# Nanobody design against the Mannheimia terminase small subunit

Target, the terminase small subunit from Mannheimia: MPRIRTETLTEKQEAFCIAYLECGNILKAYQSVNTGSMKPHSMRARASEMMNDYRVFNELKQLIRARKAKGERLPKFRKGSLMAEWLESNNLKNDP

Starting nanobody, numbered sequentially rather than by an antibody scheme: QVQLQESGGGLVQAGGSLRLTCALSERISSSNAMGWFRQPPGKEREFVASLFVNHGLTHYTDSVKGRFTISRDNAENTLYLQMNSLKTEDTAVYYCAAGSGFDLIDEEEYDYWGQGTQVTVSS

Here is the predicted structure of the unmutated complex.
Amino acid sequence: MPRIRTETLTEKQEAFCIAYLECGNILKAYQSVNTGSMKPHSMRARASEMMNDYRVFNELKQLIRARKAKGERLPKFRKGSLMAEWLESNNLKNDP
Amino acid sequence: QVQLQESGGGLVQAGGSLRLTCALSERISSSNAMGWFRQPPGKEREFVASLFVNHGLTHYTDSVKGRFTISRDNAENTLYLQMNSLKTEDTAVYYCAAGSGFDLIDEEEYDYWGQGTQVTVSS
Repeated sequence: MPRIRTETLTEKQEAFCIAYLECGNILKAYQSVNTGSMKPHSMRARASEMMNDYRVFNELKQLIRARKAKGERLPKFRKGSLMAEWLESNNLKNDP
Repeated sequence: QVQLQESGGGLVQAGGSLRLTCALSERISSSNAMGWFRQPPGKEREFVASLFVNHGLTHYTDSVKGRFTISRDNAENTLYLQMNSLKTEDTAVYYCAAGSGFDLIDEEEYDYWGQGTQVTVSS
């Protein structure tokens, strides 16, 4: 199916966002939405591309703000990850 | 082949400042993290500061937070490290690195490395 716009998420991207916010791990989330077998090095590169897509990151930000508005807790993200850095810079970490 | 070259190191008194520069010979289309590591005398190389290229978000090791600032000039293909309020424990060889990883702290996420520039902070 052709991509309709650069501003809209694909179904795979949407599924990745949901999975990532459940587990807090980029590779696990990408693996869960990948239907094919893939070498570990290639999977890491593709997960990186997924995570650095601005549409994916914008969706993650929106989903996080919605969860925080509902008082829901976030998973623990790996220290040094893009999501961990964004949460820190925006004071969106889980309450103590 | 991409080459990274650090410059701007030298001898400086404690409390002083230095600005490190990392020039890349060409753009790395697959790179999404760029940063600085350092190797103090007699110790293993350790993380200092890095940024995500496309998002501009940064991470600093705790000992340099508030004193060091990482930045980049996309037009000139250059990475910077501004080091203020330098301490003797900042003495190290500083390395520039770039990679396709999604974790700023882990050395294994970086594919390209410079040869290092010496920073020596005297009391």

Every structure and binding verdict here comes from computed predictions, not measurements.

## CDR3 and the neighboring CDR2 surface

The first design makes the change Asp103Trp in the starting nanobody, our initial template. Asp103, in CDR3, forms a salt bridge with target Arg78. The variant is predicted to bind neither more strongly nor more weakly, so the template stays. Trp103 lies against target Leu27, Arg78 and Ser81, and that packing may offset the lost charge pair.

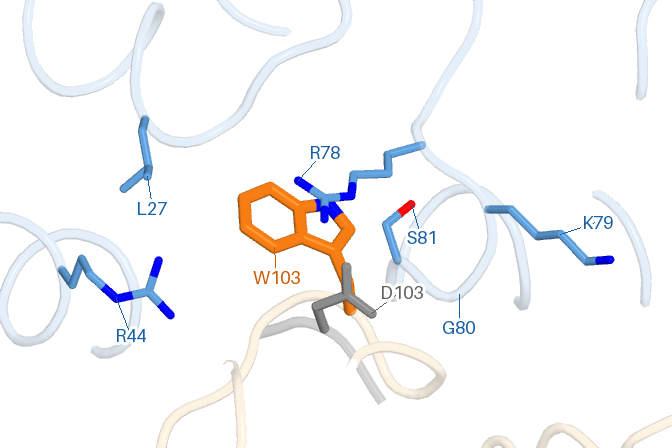
Asp103Trp near target Leu27, Arg78 and Ser81, with the old side chain gray, the new one orange and target residues blue. The close-ups each come from a single predicted structure, whose polar contacts are dashed; the text counts only contacts that most of the models share.

Next is Phe52Arg + Ser100Arg + Ile105Val. Phe52, in CDR2, contacts target Ser81 and Leu82. In CDR3, the Ser100 backbone hydrogen-bonds to target Ser48, and Ile105 rests against target Lys79 and Gly80. The predicted effect is detrimental, and no reliable complex emerges. Arginine may be a poor partner for the nonpolar target Leu82, but any of the three changes could be responsible.

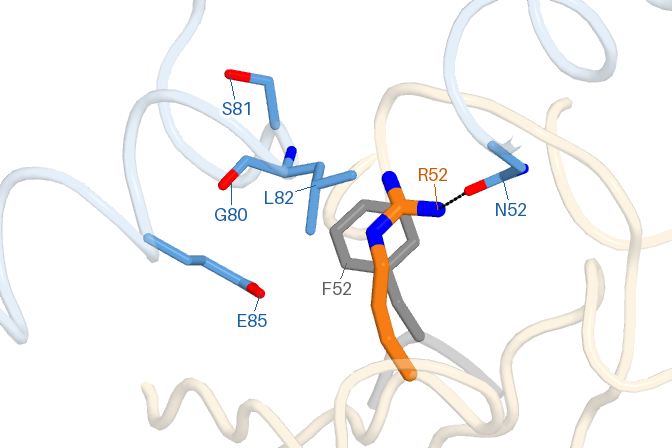
Phe52Arg near target Ser81, Leu82 and Glu85.

In Ser29Ala + Asp103Thr + Glu109Asp, the CDR1 residue Ser29 has no consistent contact, Asp103 pairs with target Arg78, and CDR3's Glu109 only grazes target Arg44. The combination makes predicted binding much stronger and becomes the template. Ala29 still has no steady partner, Thr103 nestles against target Arg78 and Gly80, and Asp109 forms a salt bridge with target Arg44. CDR2 also gains contacts, Phe52 with target Glu85 and both Asn54 and His55 with target Tyr54. The whole binder may be seating better, though this design cannot apportion the credit.

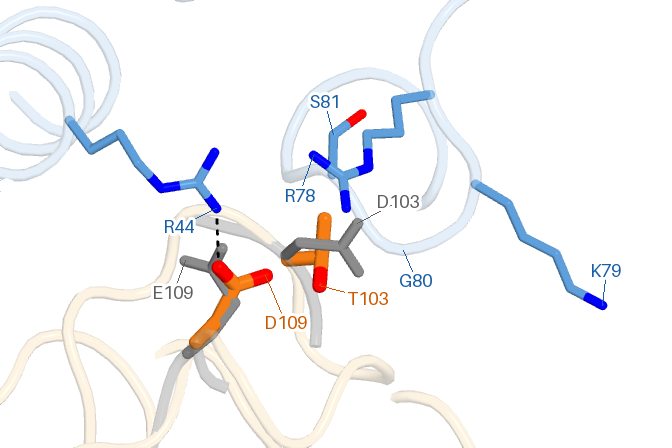
Asp103Thr and Glu109Asp with target Arg44, Arg78 and Gly80.

Ser100Tyr + Gly101Ala + Ile105Val alters three CDR3 residues. Ser100 has its backbone bond to target Ser48, Gly101 brushes target Ser48 and Asn52, and Ile105 contacts target Lys79 and Gly80. Carrying these changes, the binder is expected to bind worse than the template. Tyr100 meets target Ala45 and Ser48 without the hydrogen bond, Ala101 makes little contact, and the shorter Val105 hardly reaches Ile105's partners. The added bulk apparently fails to make up for those losses.

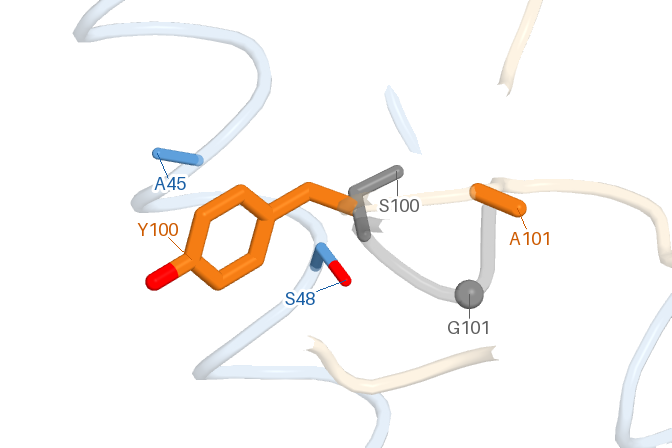
Ser100Tyr and Gly101Ala beside target Ala45 and Ser48.

Phe52Met + Thr58His moves to CDR2, where Phe52 touches target Ser81, Leu82 and Glu85, and Thr58 only skims that glutamate. Taken together, the changes appear to strongly disfavor predicted binding. The complex is too uncertain to read contacts from. Flexible methionine may be a poor substitute for a flat ring, although His58 could also be the problem.

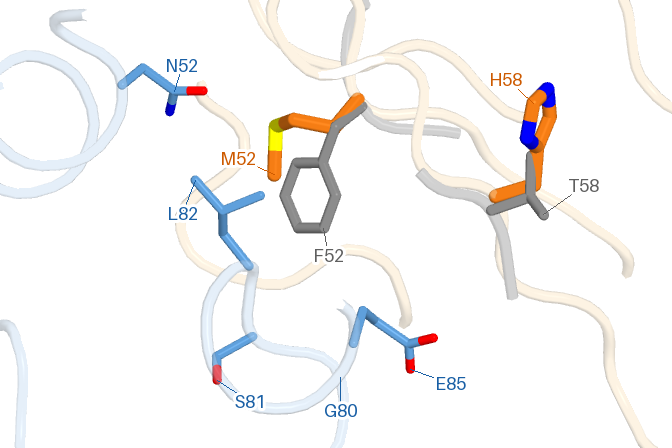
Phe52Met and Thr58His near target Ser81, Leu82 and Glu85.

Thr103Gln lengthens the side chain that sits against target Arg78 and Gly80. The prediction classes it as affinity-reducing. Gln103 touches target Arg78 and Ser81 instead. The binder's His59 and Asp62 gain contacts around target Lys79, but Asn32 in CDR1 loses target Asn52, Phe52 loses target Glu85, and Asn54 loses its backbone bond to target Tyr54. The longer side chain seems to shift the binder at the expense of the other loops.

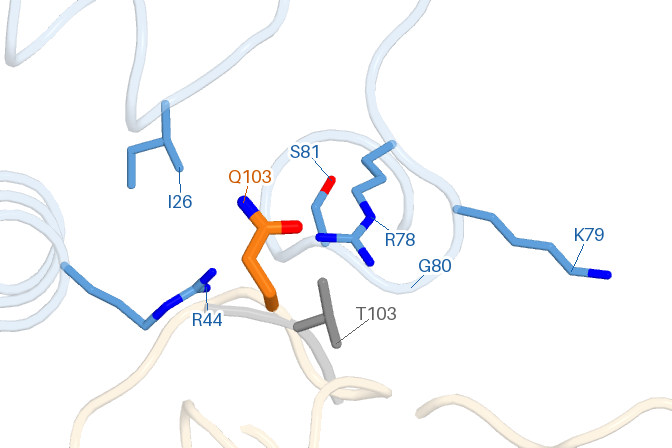
Thr103Gln among target Arg78, Gly80 and Ser81.

The Thr103Asp variant, built from the same template, returns that threonine to the original aspartate. It is predicted to be a far weaker binder. The salt bridge to target Arg78 comes back, but position 103 loses target Gly80, while Asn32, Asn54 and His55 lose interactions with target Asn52 and Tyr54. This isolates threonine as a contributor to the earlier gain. Its compact, branched shape probably matters more here than a charge pair.

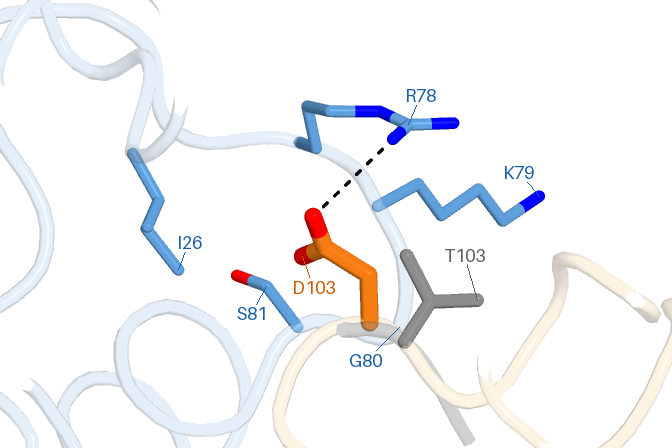
Thr103Asp near target Arg78 and Gly80.

## CDR2 and CDR3 along the target's helices

His55Tyr changes a CDR2 residue that hydrogen-bonds to the backbone of target Asn52 and lies against target Tyr54, Phe57 and Leu82. The computed effect is severely detrimental, leaving no dependable binding geometry. Histidine offers both a small ring and a hydrogen-bonding nitrogen. Tyrosine is probably too long to do both jobs in the same space.

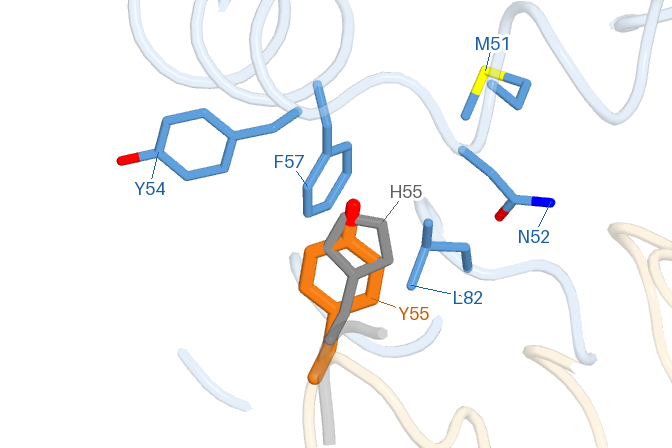
His55Tyr with target Asn52, Tyr54, Phe57 and Leu82.

Asn54Arg + Phe102Tyr + Asp109Glu spans both loops. Asn54 touches target Tyr54 and bonds to it through the backbone, Phe102 sits among target Ile26, Leu27, Arg44 and Ala47, and Asp109 pairs with target Arg44. The set makes predicted binding much weaker, with no trustworthy placement. A hydroxyl in Phe102's largely nonpolar pocket could be costly, as could a longer acid at 109, but the effects are not separated.

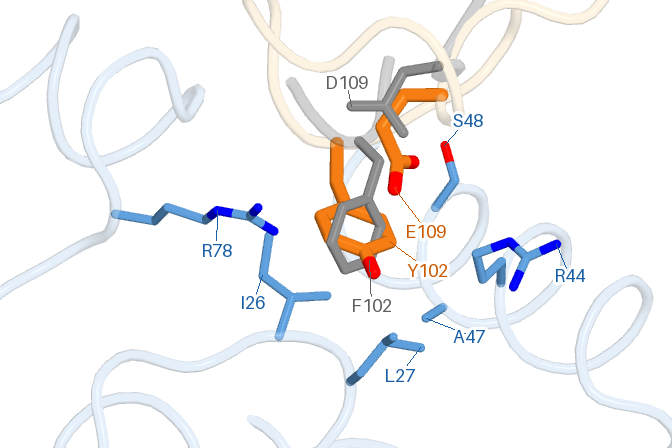
Phe102Tyr and Asp109Glu near target Ile26, Leu27, Arg44 and Ala47.

Phe52Arg + Thr103Asp replaces the ring over target Ser81, Leu82 and Glu85 and the threonine beside target Arg78 and Gly80. With this pair, the binder is expected to bind far worse than the template, and its position is unresolved. Asp103 alone already carries a large predicted cost, so we learn only that Arg52 does not rescue it.

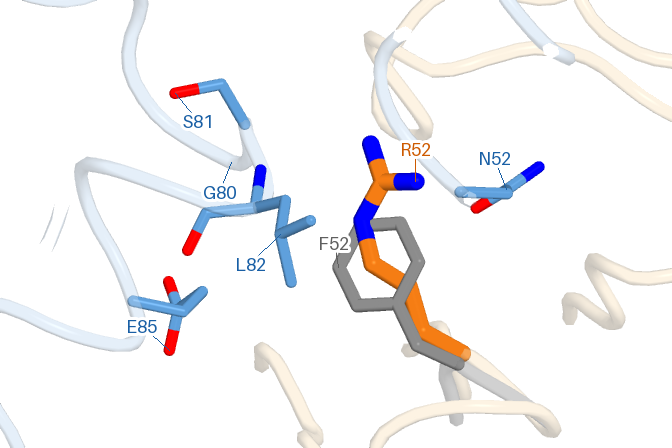
Phe52Arg beside target Ser81, Leu82 and Glu85.

In Ser100Ala + Ile105Trp, the old residues supply the backbone bond to target Ser48 and the packing against target Lys79 and Gly80. Together, the changes appear to disfavor binding in the model. Ala100 and Trp105 preserve both interactions, but Phe102 loses target Leu27. Either change might nudge CDR3 and loosen the phenylalanine's fit.

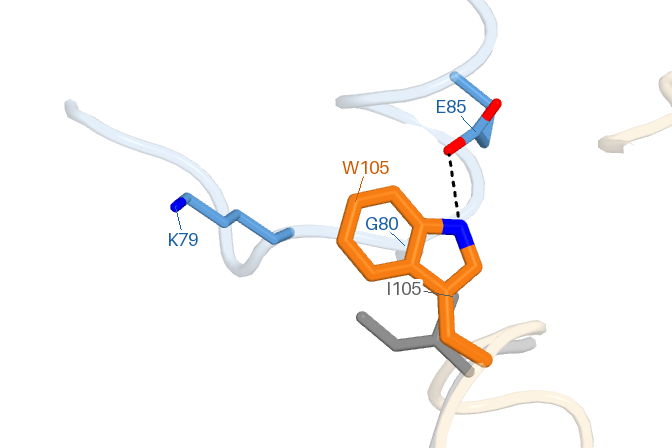
Ile105Trp beside target Lys79 and Gly80.

Asp109Ser removes the acid that pairs with target Arg44. It comes out as affinity-reducing in the prediction. Ser109 scarcely reaches the arginine, and the binder also loses contacts from Phe52 to target Glu85, His55 to the target Asn52 backbone, and Ile105 to target Gly80. The salt bridge likely helps steady the wider interface.

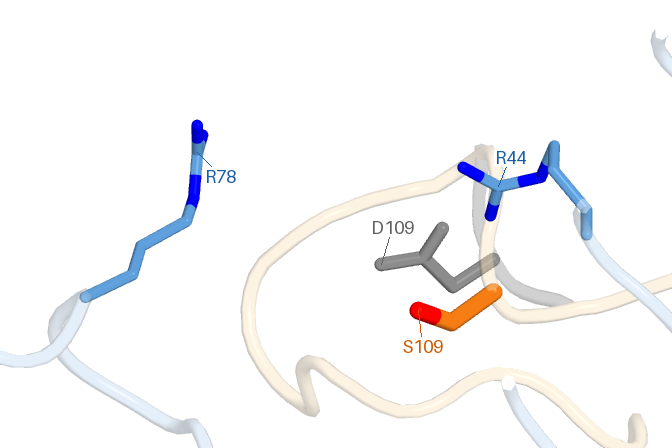
Asp109Ser with target Arg44 and Arg78.

The Asn54Arg variant changes only the CDR2 asparagine that contacts target Tyr54. It is predicted to be a much stronger binder and becomes the template. Arg54 keeps the packing and backbone bond with that tyrosine, adds a salt bridge to target Glu49, and both touches target Asn52 and hydrogen-bonds to its backbone. Length and positive charge seem to let it reach partners that asparagine cannot. The earlier loss with Arg54 therefore points to Phe102Tyr, Asp109Glu or their combination.

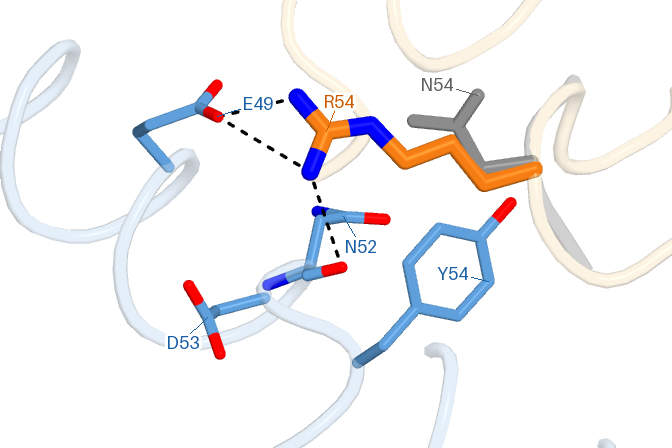
Asn54Arg with target Glu49, Asn52 and Tyr54.

## Around target Arg78 and Ser48

Asp106Gly removes a CDR3 side chain that forms a salt bridge with target Arg78. The predicted effect is heavily detrimental, and the model finds no convincing complex. Losing the charge pair is the simplest explanation, though glycine may also make the loop too flexible.

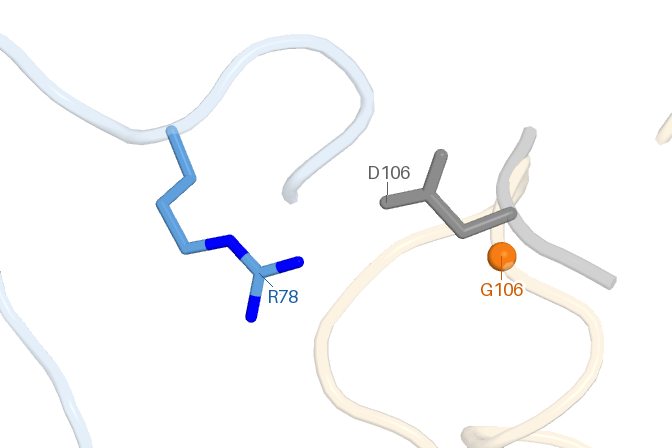
Asp106Gly beside target Arg78.

Next comes Phe52Glu + Thr103Asp + Glu108Ala. Phe52 covers target Ser81, Leu82 and Glu85, Thr103 meets target Arg78 and Gly80, and CDR3's Glu108 also pairs with that arginine in this template. The changes make computed binding far weaker, with no clear docking arrangement. Glu52 could repel target Glu85, but the design also removes a salt bridge and includes the previously unfavorable Asp103.

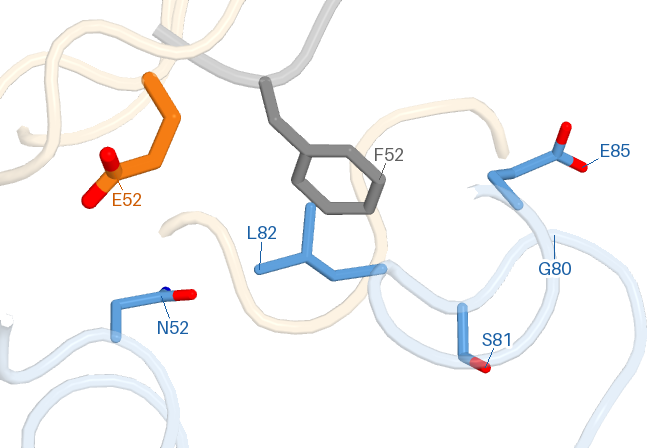
Phe52Glu near target Ser81, Leu82 and Glu85.

Asn32Gln + Gly101Arg + Asp109Tyr enlarges three residues. Asn32 hydrogen-bonds to target Ser48 and touches target Asn52, Gly101 lightly contacts target Ser48, and Asp109 now pairs with target Arg78. Carrying all three, the binder is predicted to bind much worse and cannot be placed reliably. Crowding against the target helix and the loss of the acid are both plausible causes.

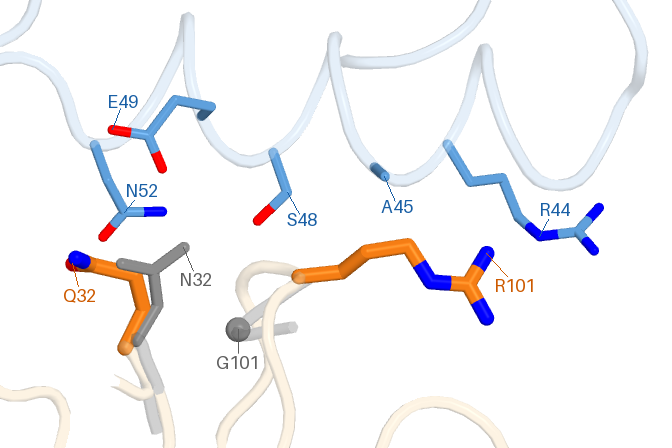
Asn32Gln and Gly101Arg, overlaid on the template's pose, near target Ser48 and Asn52.

Asp106Pro again replaces the aspartate paired with target Arg78. On its own, it appears to strongly disfavor predicted binding, and no credible complex results. Flexible glycine and rigid proline both lack the carboxylate, which suggests that the salt bridge matters, although either could also distort the loop.

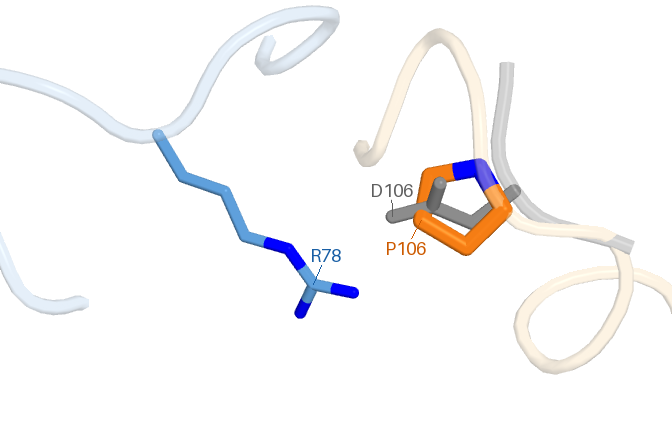
Asp106Pro, overlaid on the template's pose, beside target Arg78.

Met34Glu + Ser100Asn combines a CDR1 position that has no regular target contact with the residue whose backbone bonds to target Ser48. The pair is classed as affinity-enhancing in the prediction and becomes the template. Glu34 has no steady partner either, and Asn100 keeps the backbone bond. Phe52 loses target Glu85, while Glu108 and Asp109 lose their salt bridges to target Arg78. These contacts do not explain the gain, and neither change is tested alone.

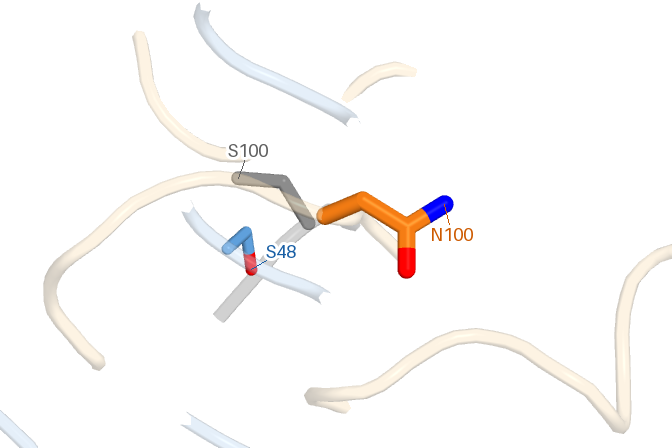
Ser100Asn beside target Ser48.

The Leu57Tyr + Phe102Trp + Leu104Lys variant is built from that template. Leu57, in CDR2, leans on target Glu85 and Trp86. Phe102 contacts target Ile26, Leu27, Arg44, Ala47 and Ser48, and Leu104 makes a backbone-to-backbone hydrogen bond with target Gly80. The variant is predicted to be far weaker, with no well-defined complex. The larger rings may not fit, and lysine brings positive charge near an already basic target loop.

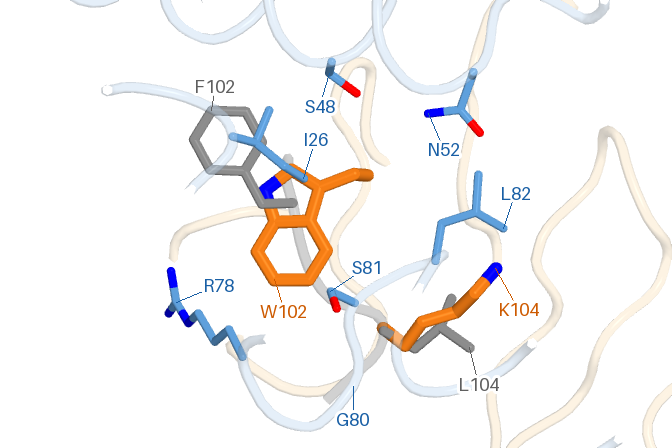
Phe102Trp and Leu104Lys, overlaid on the template's pose, near target Ile26, Ser48, Arg78 and Gly80.

## What this target wants from a binder

The best design overall carries Ser29Ala + Met34Glu + Asn54Arg + Ser100Asn + Asp103Thr + Glu109Asp. It is predicted to bind far better than the start, with a confidently modelled interface.

Its sequence: QVQLQESGGGLVQAGGSLRLTCALSERIASSNAEGWFRQPPGKEREFVASLFVRHGLTHYTDSVKGRFTISRDNAENTLYLQMNSLKTEDTAVYYCAAGNGFTLIDEEDYDYWGQGTQVTVSS

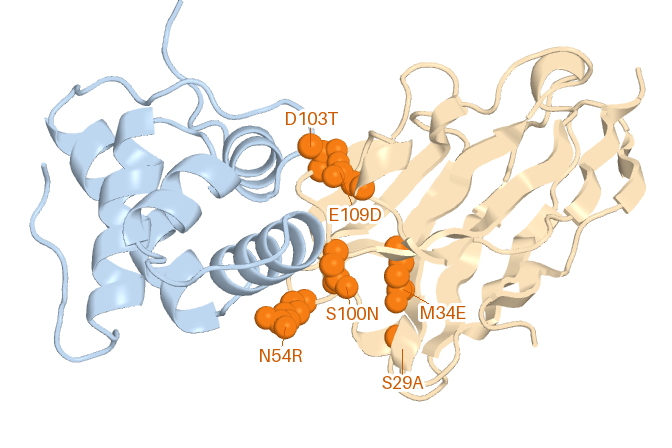
The final complex, with the target pale blue, the binder pale orange and side chains that differ from the start as orange spheres.

In CDR2, the predictions favor a long, positive arginine at 54 to reach target Glu49 and Asn52. They also favor the compact histidine at 55, which combines a hydrogen bond with packing against target Tyr54, Phe57 and Leu82. Phe52 and Leu57 add nonpolar surface along the helix bearing target Leu82 and Trp86, and His59 hydrogen-bonds to target Glu85.

In CDR3, they favor a small, neutral threonine at 103 between two kinds of anchor. One is the nonpolar ring of Phe102 against target Ile26, Leu27 and Ala47. The other is charge pairing, from Asp106 to target Arg78 and from Asp109 to target Arg44. The backbones of Asn100 and Gly101 bond to target Ser48, as does Asn32 from CDR1, while Leu104 and Ile105 hold the target loop at Gly80.

The single changes argue against tyrosine at 55, aspartate or glutamine at 103, and removing the acid at 106 or 109. Every design that replaces Phe52, Gly101, Phe102 or Ile105 is also predicted to be weaker, but each includes other changes, so the case for keeping those residues is less certain.